Client: The target is a LexA repressor DNA-binding domain-containing protein: MNIRGDHLTEREERILKCIREVIAERGEAPTIREIGRSVGLSSLSSVAYHLEQMEQLAVIRHAER

My starting antibody Fv is: VH: QVQLVQSGAEVKKPGSSVKVSCKASGGIVSNLVLSWVRQAPGQGLEWMGWIVAGNGSTNYAQKFQGRVIITADESSNTAYMELNSLKSEDTAVYYCAKTLEERSDLWVVFDAGALDIWGQGTMVTVSS VL: DIVLTQTPLSLPVSLGDQASISCRSSQSLVSSVGENYLHWYLQKPGQSPKLLIYKASNRFSGVPDRFSGSGSGTDFTLKISRVEAEDLGVYFCSQSDFYKTATFGAGTKLELK

Backbone model:
């Protein structure tokens, strides 16, 4: 059951844009701190929460080890 | 460079079911987001649903809700689409296709929703 | 449900012509950060569709630079600056509803006069 709806929030779209841009530029993921700075979140747990939500929507996943 | 190889053509009677397979090679199916798209003869493309193969989450187009089941099997590296209660209107080529990925050391991003690698298609003919 | 309307449905050309194909969406496809979730595919006769352009204007790897996509919101255009024989086939626009669903336009057949 998807209680929050079926779409990314505006903040999560900005997080996603940050992730894509850093990957395109450097070939590696931004740090949680870099993401927070980019989208105006000072709490690392708030960034982690959003990343978790994005993963549940199948927008991102952890890379295989 | 993943490749998707689908099962062969099938002829089915109305009211029966079909299960089309989509085997991944050059990659691991559990790392993919896969869509199923069909195309009736002389017609356009129709999206049926997707699966996040690693955790089994699915989303189906409303038209197919209740008739389509999309699954993935890690041990055989294969995804499947089963369509039940077949009608003549279900005569089509069925494609599996993977979602475009942007990769980094920690994350794979699927946000575009674009389908970059397609299987060769499986013709399913439904006739009496 | 998002409806994509392509025009024209058939586009006869001579080799070397510029070609332009339109896709109109019943709802805006732009995200809050300005990205348009509209994609273009080419299906050559007897083949599976192939991705050409993703997110309105990004050429997929290996796609010649004579293909370009433009537009935002509800109105999108695919242009081919100089049509070659290998470009003949059916062009589909597609949208992704923020990664949840997809729909396709009816297609535009690019064919020789």
């Amino acid at each position: 059951m998807n209680i929050r709806g079926d779409h990314l929030t505006e903040r999560e779209e900005r997080i996603l844009k940050c992730i894509r841009e850093v990957i395109a530029e450097r070939g590696e993921a931004p740090t949680i701190r870099e993401i927070g700075r980019s989208v105006g979140l000072s709490s690392l747990s708030s960034v982690a929460y959003h990343l978790e939500q994005m993963e549940q929507l199948a927008v991102i996943r952890h890379a295989e080890r | 460079q993943v490749q998707l190889v689908q099962s062969g053509a099938e002829v089915k009677k109305p009211g029966s079911s079909v299960k089309v397979s989509c085997k991944a090679s050059g990659g691991i199916v559990s790392n993919l987001v896969l869509s199923w798209v069909r195309q009736a003869p002389g017609q356009g493309l129709e999206w049926m649903g997707w699966i996040v193969a690693g955790n089994g989450s699915t989303n189906y187009a409303q038209k197919f809700q209740g008739r389509v089941i999309i699954t993935a099997d890690e041990s055989s590296n294969t995804a499947y689409m089963e369509l039940n209660s077949l009608k003549s209107e279900d005569t089509a080529v069925y494609y599996c296709a993977k979602t475009l990925e942007e990769r980094s050391d920690l994350w794979v991003v699927f946000d575009a929703g674009a389908l970059d690698i397609w299987g060769q298609g499986t013709m399913v003919t439904v006739s009496s | 449900d998002i409806v994509l309307t392509q025009t024209p449905l058939s586009l006869p050309v001579s080799l070397g012509d510029q070609a332009s194909i339109s896709c109109r969406s019943s709802q805006s496809l732009v995200s809050s950060v300005g990205e348009n979730y509209l994609h273009w595919y080419l299906q050559k006769p007897g083949q599976s569709p192939k991705l050409l352009i993703y997110k309105a204007s990004n050429r997929f790897s290996g796609v010649p630079d004579r293909f370009s996509g433009s537009g935002s919101g509800t109105d999108f255009t695919l242009k081919i600056s100089r049509v070659e024989a290998e470009d003949l086939g059916v062009y589909f626009c597609s949208q992704s509803d923020f990664y949840k669903t997809a729909t396709f336009g009816a297609g535009t057949k690019l064919e020789l006069k």

How does it sit?

Consultant: All structures and binding outcomes here are computed, not measured. Numbering runs sequentially along each chain.

Heavy-chain CDR-H3 dominates. Its Leu106, Val108 and Phe110 make backbone hydrogen bonds with target Ala63, Arg61 and Val59, like a strand joining a sheet. Heavy-chain Trp107 rests against target Leu51 and Ile60 through His62, while heavy-chain Asp111 and light-chain Glu35 form salt bridges with target Arg20. Light-chain CDR-L1 lies along the target helix around Glu13.

Client: What is expected of light-chain Tyr99Asn?

Consultant: Binding is likely comparable, so the start remains the parent sequence, the best design so far. The ring's contacts with target Leu8 and Val59 disappear, but light-chain Phe98 takes them over, which may compensate.

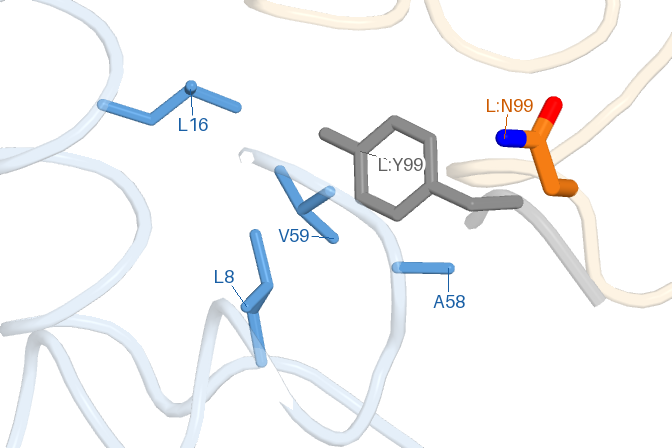
Light-chain Tyr99Asn near target Leu8 and Val59, with the old side chain gray, the new one orange and target residues blue. These views use one predicted model apiece and draw its polar contacts as dashes; the description keeps to bonds found in a majority of the models.

Client: Heavy-chain Leu106Asn with light-chain Ser32Asn and Phe98Tyr: tighter, looser or the same?

Consultant: Predicted looser, so they are dropped. The original residues touch target Ala29, Glu13 and His7, respectively, among others. The variant has no reliable placement, and no single change can be blamed.

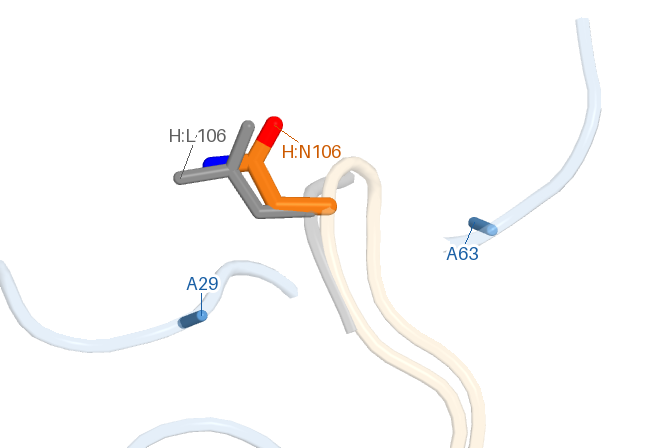
Heavy-chain Leu106Asn near target Ala29 and Ala63.

Client: Does heavy-chain Asn31His leave binding better or worse?

Consultant: Better, by prediction, and it joins the parent sequence. This CDR-H1 position keeps its backbone hydrogen bond to target Arg61 and now also touches Glu64. The larger ring plausibly covers more of that polar surface.

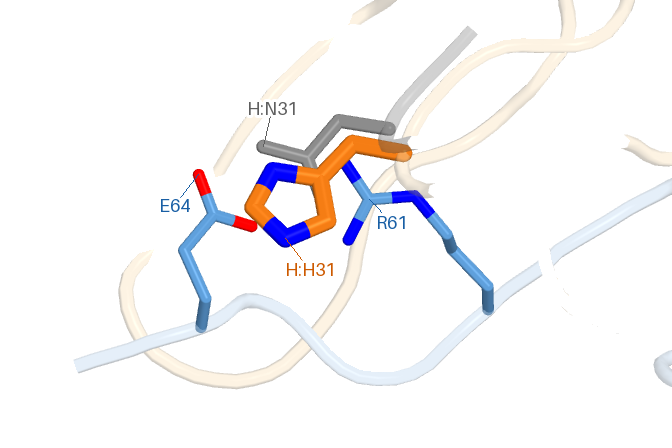
Heavy-chain Asn31His near target Arg61 and Glu64.

Client: True or false: heavy-chain Glu102Tyr costs binding.

Consultant: False; it is predicted to gain, and we keep it. Glutamate only grazes target Arg20, whereas tyrosine lies against Arg20 and Ile23. Heavy-chain Val109 also gains target Leu16 and Ile19. A ring probably suits the nonpolar surface of isoleucine and the arginine stem.

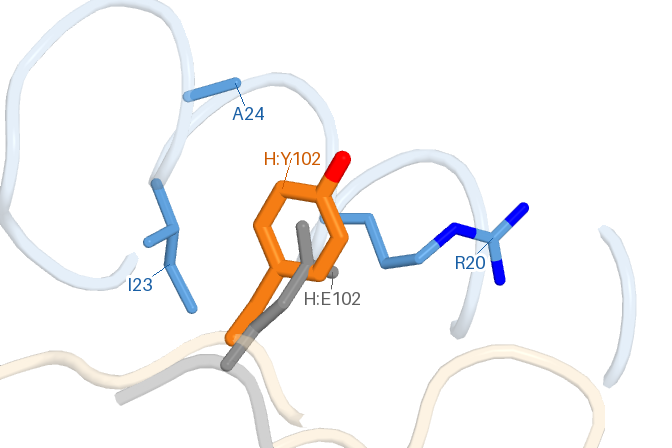
Heavy-chain Glu102Tyr near target Arg20, Ile23 and Ala24.

Client: What is the forecast for heavy-chain His31Asn, Trp107Lys and Val108Ile?

Consultant: Binding is likely much impaired, and the parent sequence stands. No dependable pose emerges. Putting a charge where tryptophan meets target Leu51 and Ile60 is a plausible cause, but this trial also undoes the histidine and alters a strand-pairing residue.

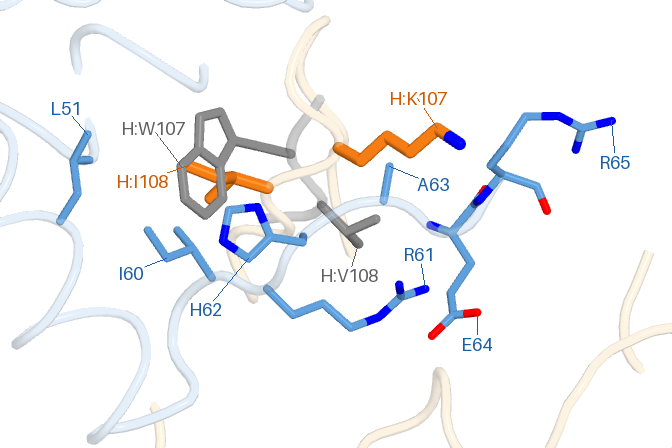
Heavy-chain Trp107Lys and Val108Ile, laid onto the earlier pose, near target Leu51 and Ile60 through Arg65.

Client: Your verdict on heavy-chain Arg103Leu?

Consultant: Predicted far looser, so arginine stays. Both side chains merely brush target Ile23; the contacts do not explain the loss.

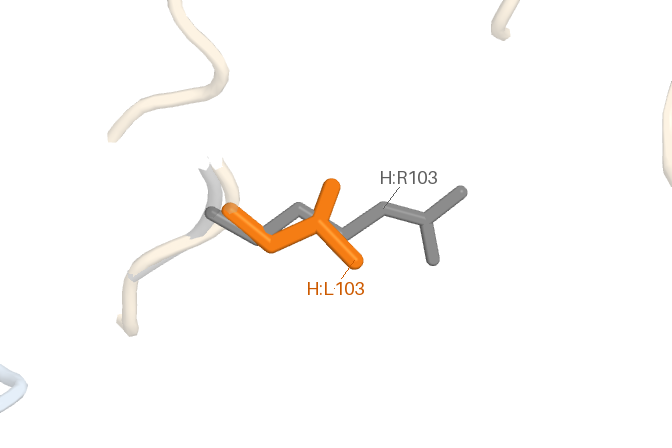
Heavy-chain Arg103Leu, with no target residue close enough to be drawn.

Client: Are heavy-chain Asp105Glu and Trp107Phe with light-chain Ser31Thr better or worse?

Consultant: Worse in the prediction, and none is adopted. Glu105 avoids aspartate's close approach to the like-charged target Glu28, and Thr31 meets target Glu13 more fully. Phe107, however, trades target Ile60 and Arg61 for Ile19 and Ala29. The smaller ring may hold the strand less well, though the trial does not isolate it.

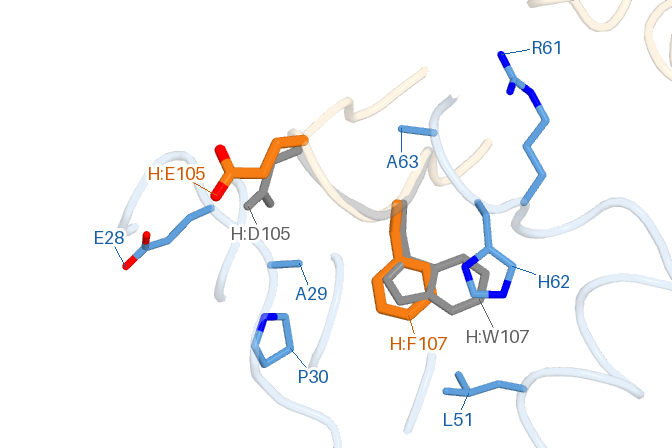
Heavy-chain Trp107Phe and Asp105Glu near target Glu28, Ala29, Leu51 and Arg61.

Client: True or false: heavy-chain Leu106Glu and Ala112Ile with light-chain Ser31Thr sacrifice binding.

Consultant: False; predicted binding improves, and all three enter the parent sequence. Glu106 loses target Ala29 but keeps the backbone bond to Ala63. Ile112 reaches target Arg20, where alanine has no steady contact, and Thr31 skims target Asn2, Arg4 and Glu13. Heavy-chain Asp111 also gains a salt bridge to target Arg4. Fuller engagement of both arginines may help, but the credit belongs to the set.

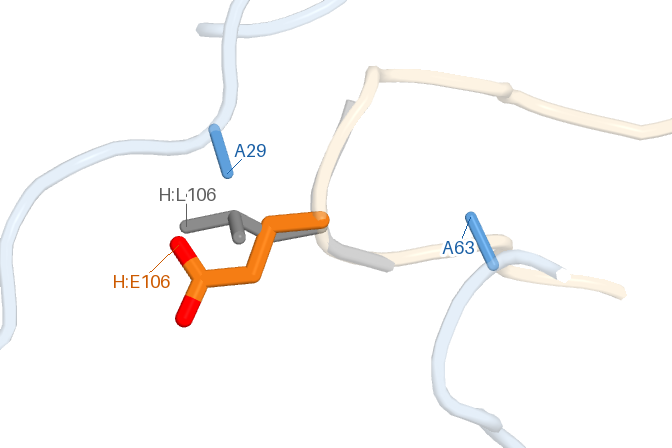
Heavy-chain Leu106Glu near target Ala29 and Ala63.

Client: What should I expect from heavy-chain Val109Trp?

Consultant: Likely a large impairment, so valine stays. It nestles among target Ile19, Arg20 and Ile60. Tryptophan swaps Arg20 for Ala29, the pose shifts, and heavy-chain Tyr102 comes away from target Arg20 and Ala24. The site seems too tight for so large a ring.

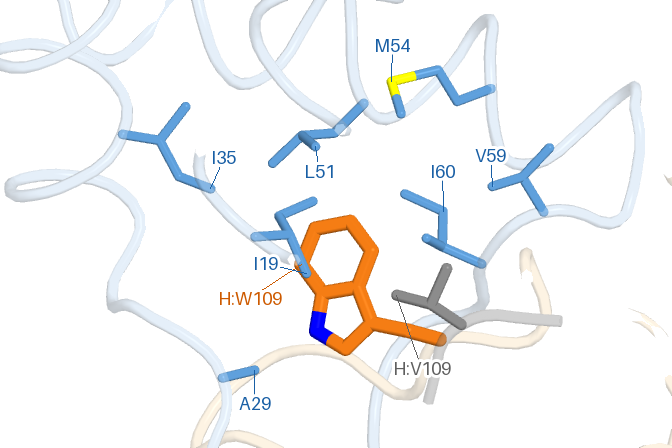
Heavy-chain Val109Trp near target Ile19, Ala29 and Ile60.

Client: Light-chain Val30Met, Thr31Ser and Tyr99Phe: tighter or looser?

Consultant: Predicted tighter, and all are carried forward. Met30 and Ser31 only graze the target, mainly its N-terminus. Tyr99 in this parent sequence touches target His7 and Leu57; phenylalanine adds Arg4, Leu8 and Val59. Shedding the hydroxyl may let the ring settle into this largely nonpolar patch, although its share of the gain is unknown.

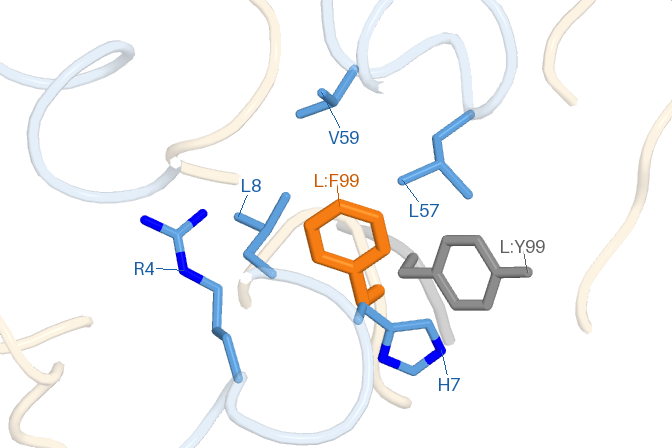
Light-chain Tyr99Phe near target Arg4, His7, Leu8, Leu57 and Val59.

Client: Do heavy-chain Trp107Gly and light-chain Ser32Phe and Asp97Gly make things better or worse?

Consultant: Far worse, as modelled, so they are discarded. The variant cannot be placed with confidence. Glycine removes the ring spanning target Leu51, Glu55 and the strand, a likely contributor. But the light-chain changes also alter residues touching target Asn2 and Arg4.

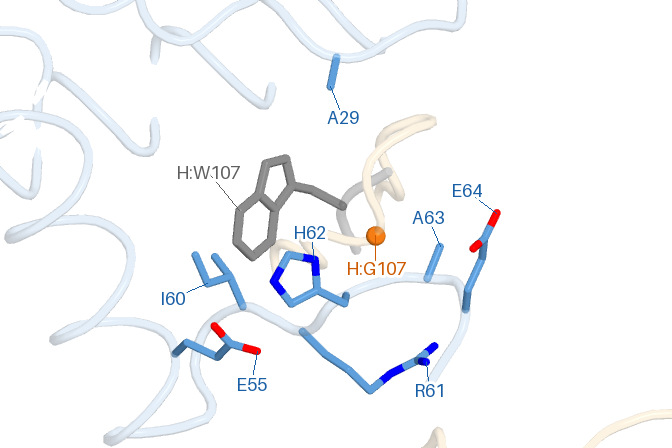
Heavy-chain Trp107Gly, laid onto the earlier pose, near target Glu55 and Ile60 through Glu64.

Client: True or false: heavy-chain Arg103Ser with light-chain Ser31Asn and Phe99Met costs binding.

Consultant: True; a loss is predicted, and the parent sequence stays. Ser103 removes a like-charge pairing with target Arg61, and Asn31 hydrogen-bonds to target Glu13. Yet Met99 retains only target His7 and Leu57. Either that thinner packing or losing Arg103 could be responsible.

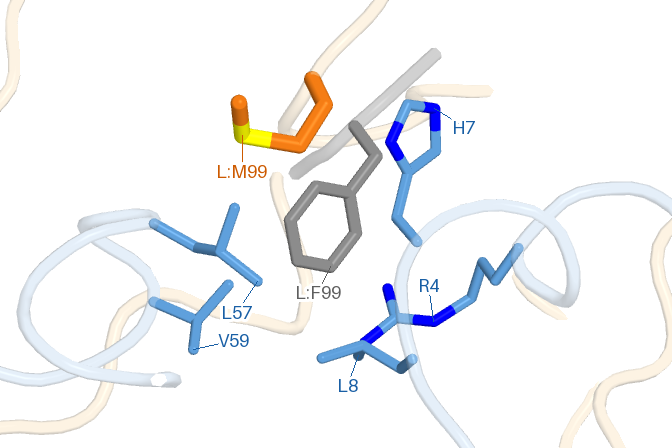
Light-chain Phe99Met near target Arg4, His7, Leu8, Leu57 and Val59.

Client: What is the outlook for light-chain Ser32Val?

Consultant: Likely comparable, so serine remains. Valine loses the backbone hydrogen bond to target Asn2, still touches Asn2 and Glu10, and adds Glu13. The exchange appears roughly even.

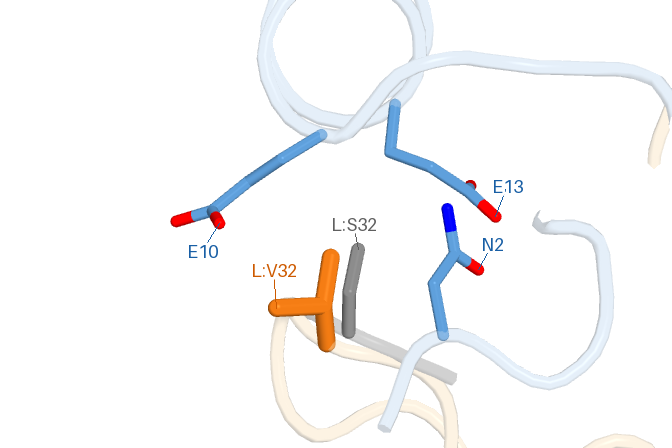
Light-chain Ser32Val near target Asn2, Glu10 and Glu13.

Client: And the verdict on heavy-chain Asp111Leu?

Consultant: Predicted looser, and not kept. Aspartate forms salt bridges with target Arg4 and Arg20, while leucine makes no lasting contact. Heavy-chain Ile112 loses Arg20 too. A negative charge between the arginines seems worth having, despite target Glu13 nearby.

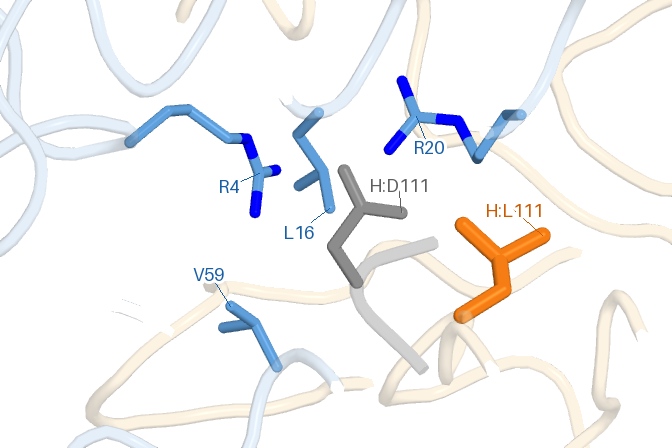
Heavy-chain Asp111Leu near target Arg4, Leu16 and Arg20.

Client: Is heavy-chain His31Lys better or worse?

Consultant: Neither; predicted binding looks about equal, and histidine stays. Both rest against target Arg61, with lysine adding a backbone hydrogen bond. Since both fare well, reach may matter more here than the ring itself.

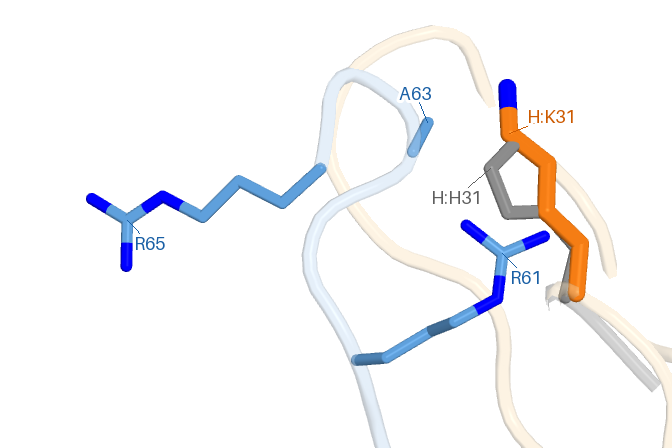
Heavy-chain His31Lys near target Arg61, Ala63 and Arg65.

Client: True or false: heavy-chain Ile112Leu gives up binding.

Consultant: True, according to the prediction, so isoleucine is retained. It presses against target Arg20, which leucine hardly reaches. As the two are isomers, branching close to the backbone probably matters.

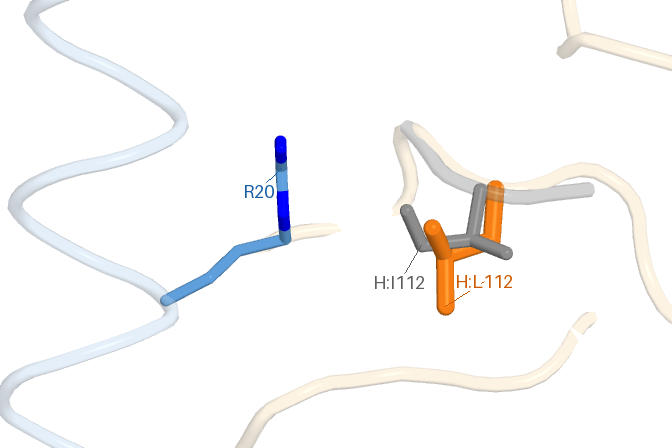
Heavy-chain Ile112Leu near target Arg20.

Client: Which design is best overall?

Consultant: The one carrying heavy-chain Asn31His, Glu102Tyr, Leu106Glu and Ala112Ile with light-chain Val30Met and Tyr99Phe. It is predicted to bind far better than the start, with a confidently modelled interface: VH: QVQLVQSGAEVKKPGSSVKVSCKASGGIVSHLVLSWVRQAPGQGLEWMGWIVAGNGSTNYAQKFQGRVIITADESSNTAYMELNSLKSEDTAVYYCAKTLEYRSDEWVVFDIGALDIWGQGTMVTVSS VL: DIVLTQTPLSLPVSLGDQASISCRSSQSLMSSVGENYLHWYLQKPGQSPKLLIYKASNRFSGVPDRFSGSGSGTDFTLKISRVEAEDLGVYFCSQSDFFKTATFGAGTKLELK

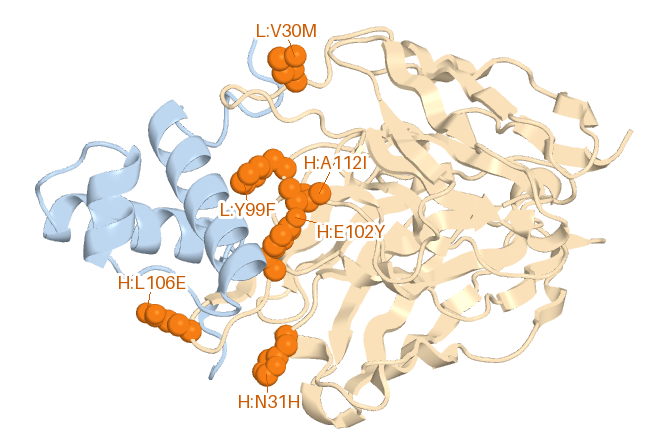
The whole final complex, with the target pale blue, the binder pale orange and side chains differing from the start as orange spheres.

Client: What does this target want from a binder?

Consultant: The predictions favor a CDR-H3 whose backbone pairs with target Val59, Arg61 and Ala63, with tryptophan at heavy-chain 107 and a compact valine at 109. Around target Arg20 they favor heavy-chain Tyr102 and Ile112 for packing, and Asp111 for a negative charge that also reaches target Arg4. They prefer histidine or lysine at heavy-chain 31 and, less certainly, phenylalanine at light-chain 99. Light-chain 32 accepts serine or valine.

They disfavor a bulky ring at heavy-chain 109 and leucine at heavy-chain 103, 111 or 112. Replacing heavy-chain Trp107 also looks risky, though that evidence comes only from combined changes.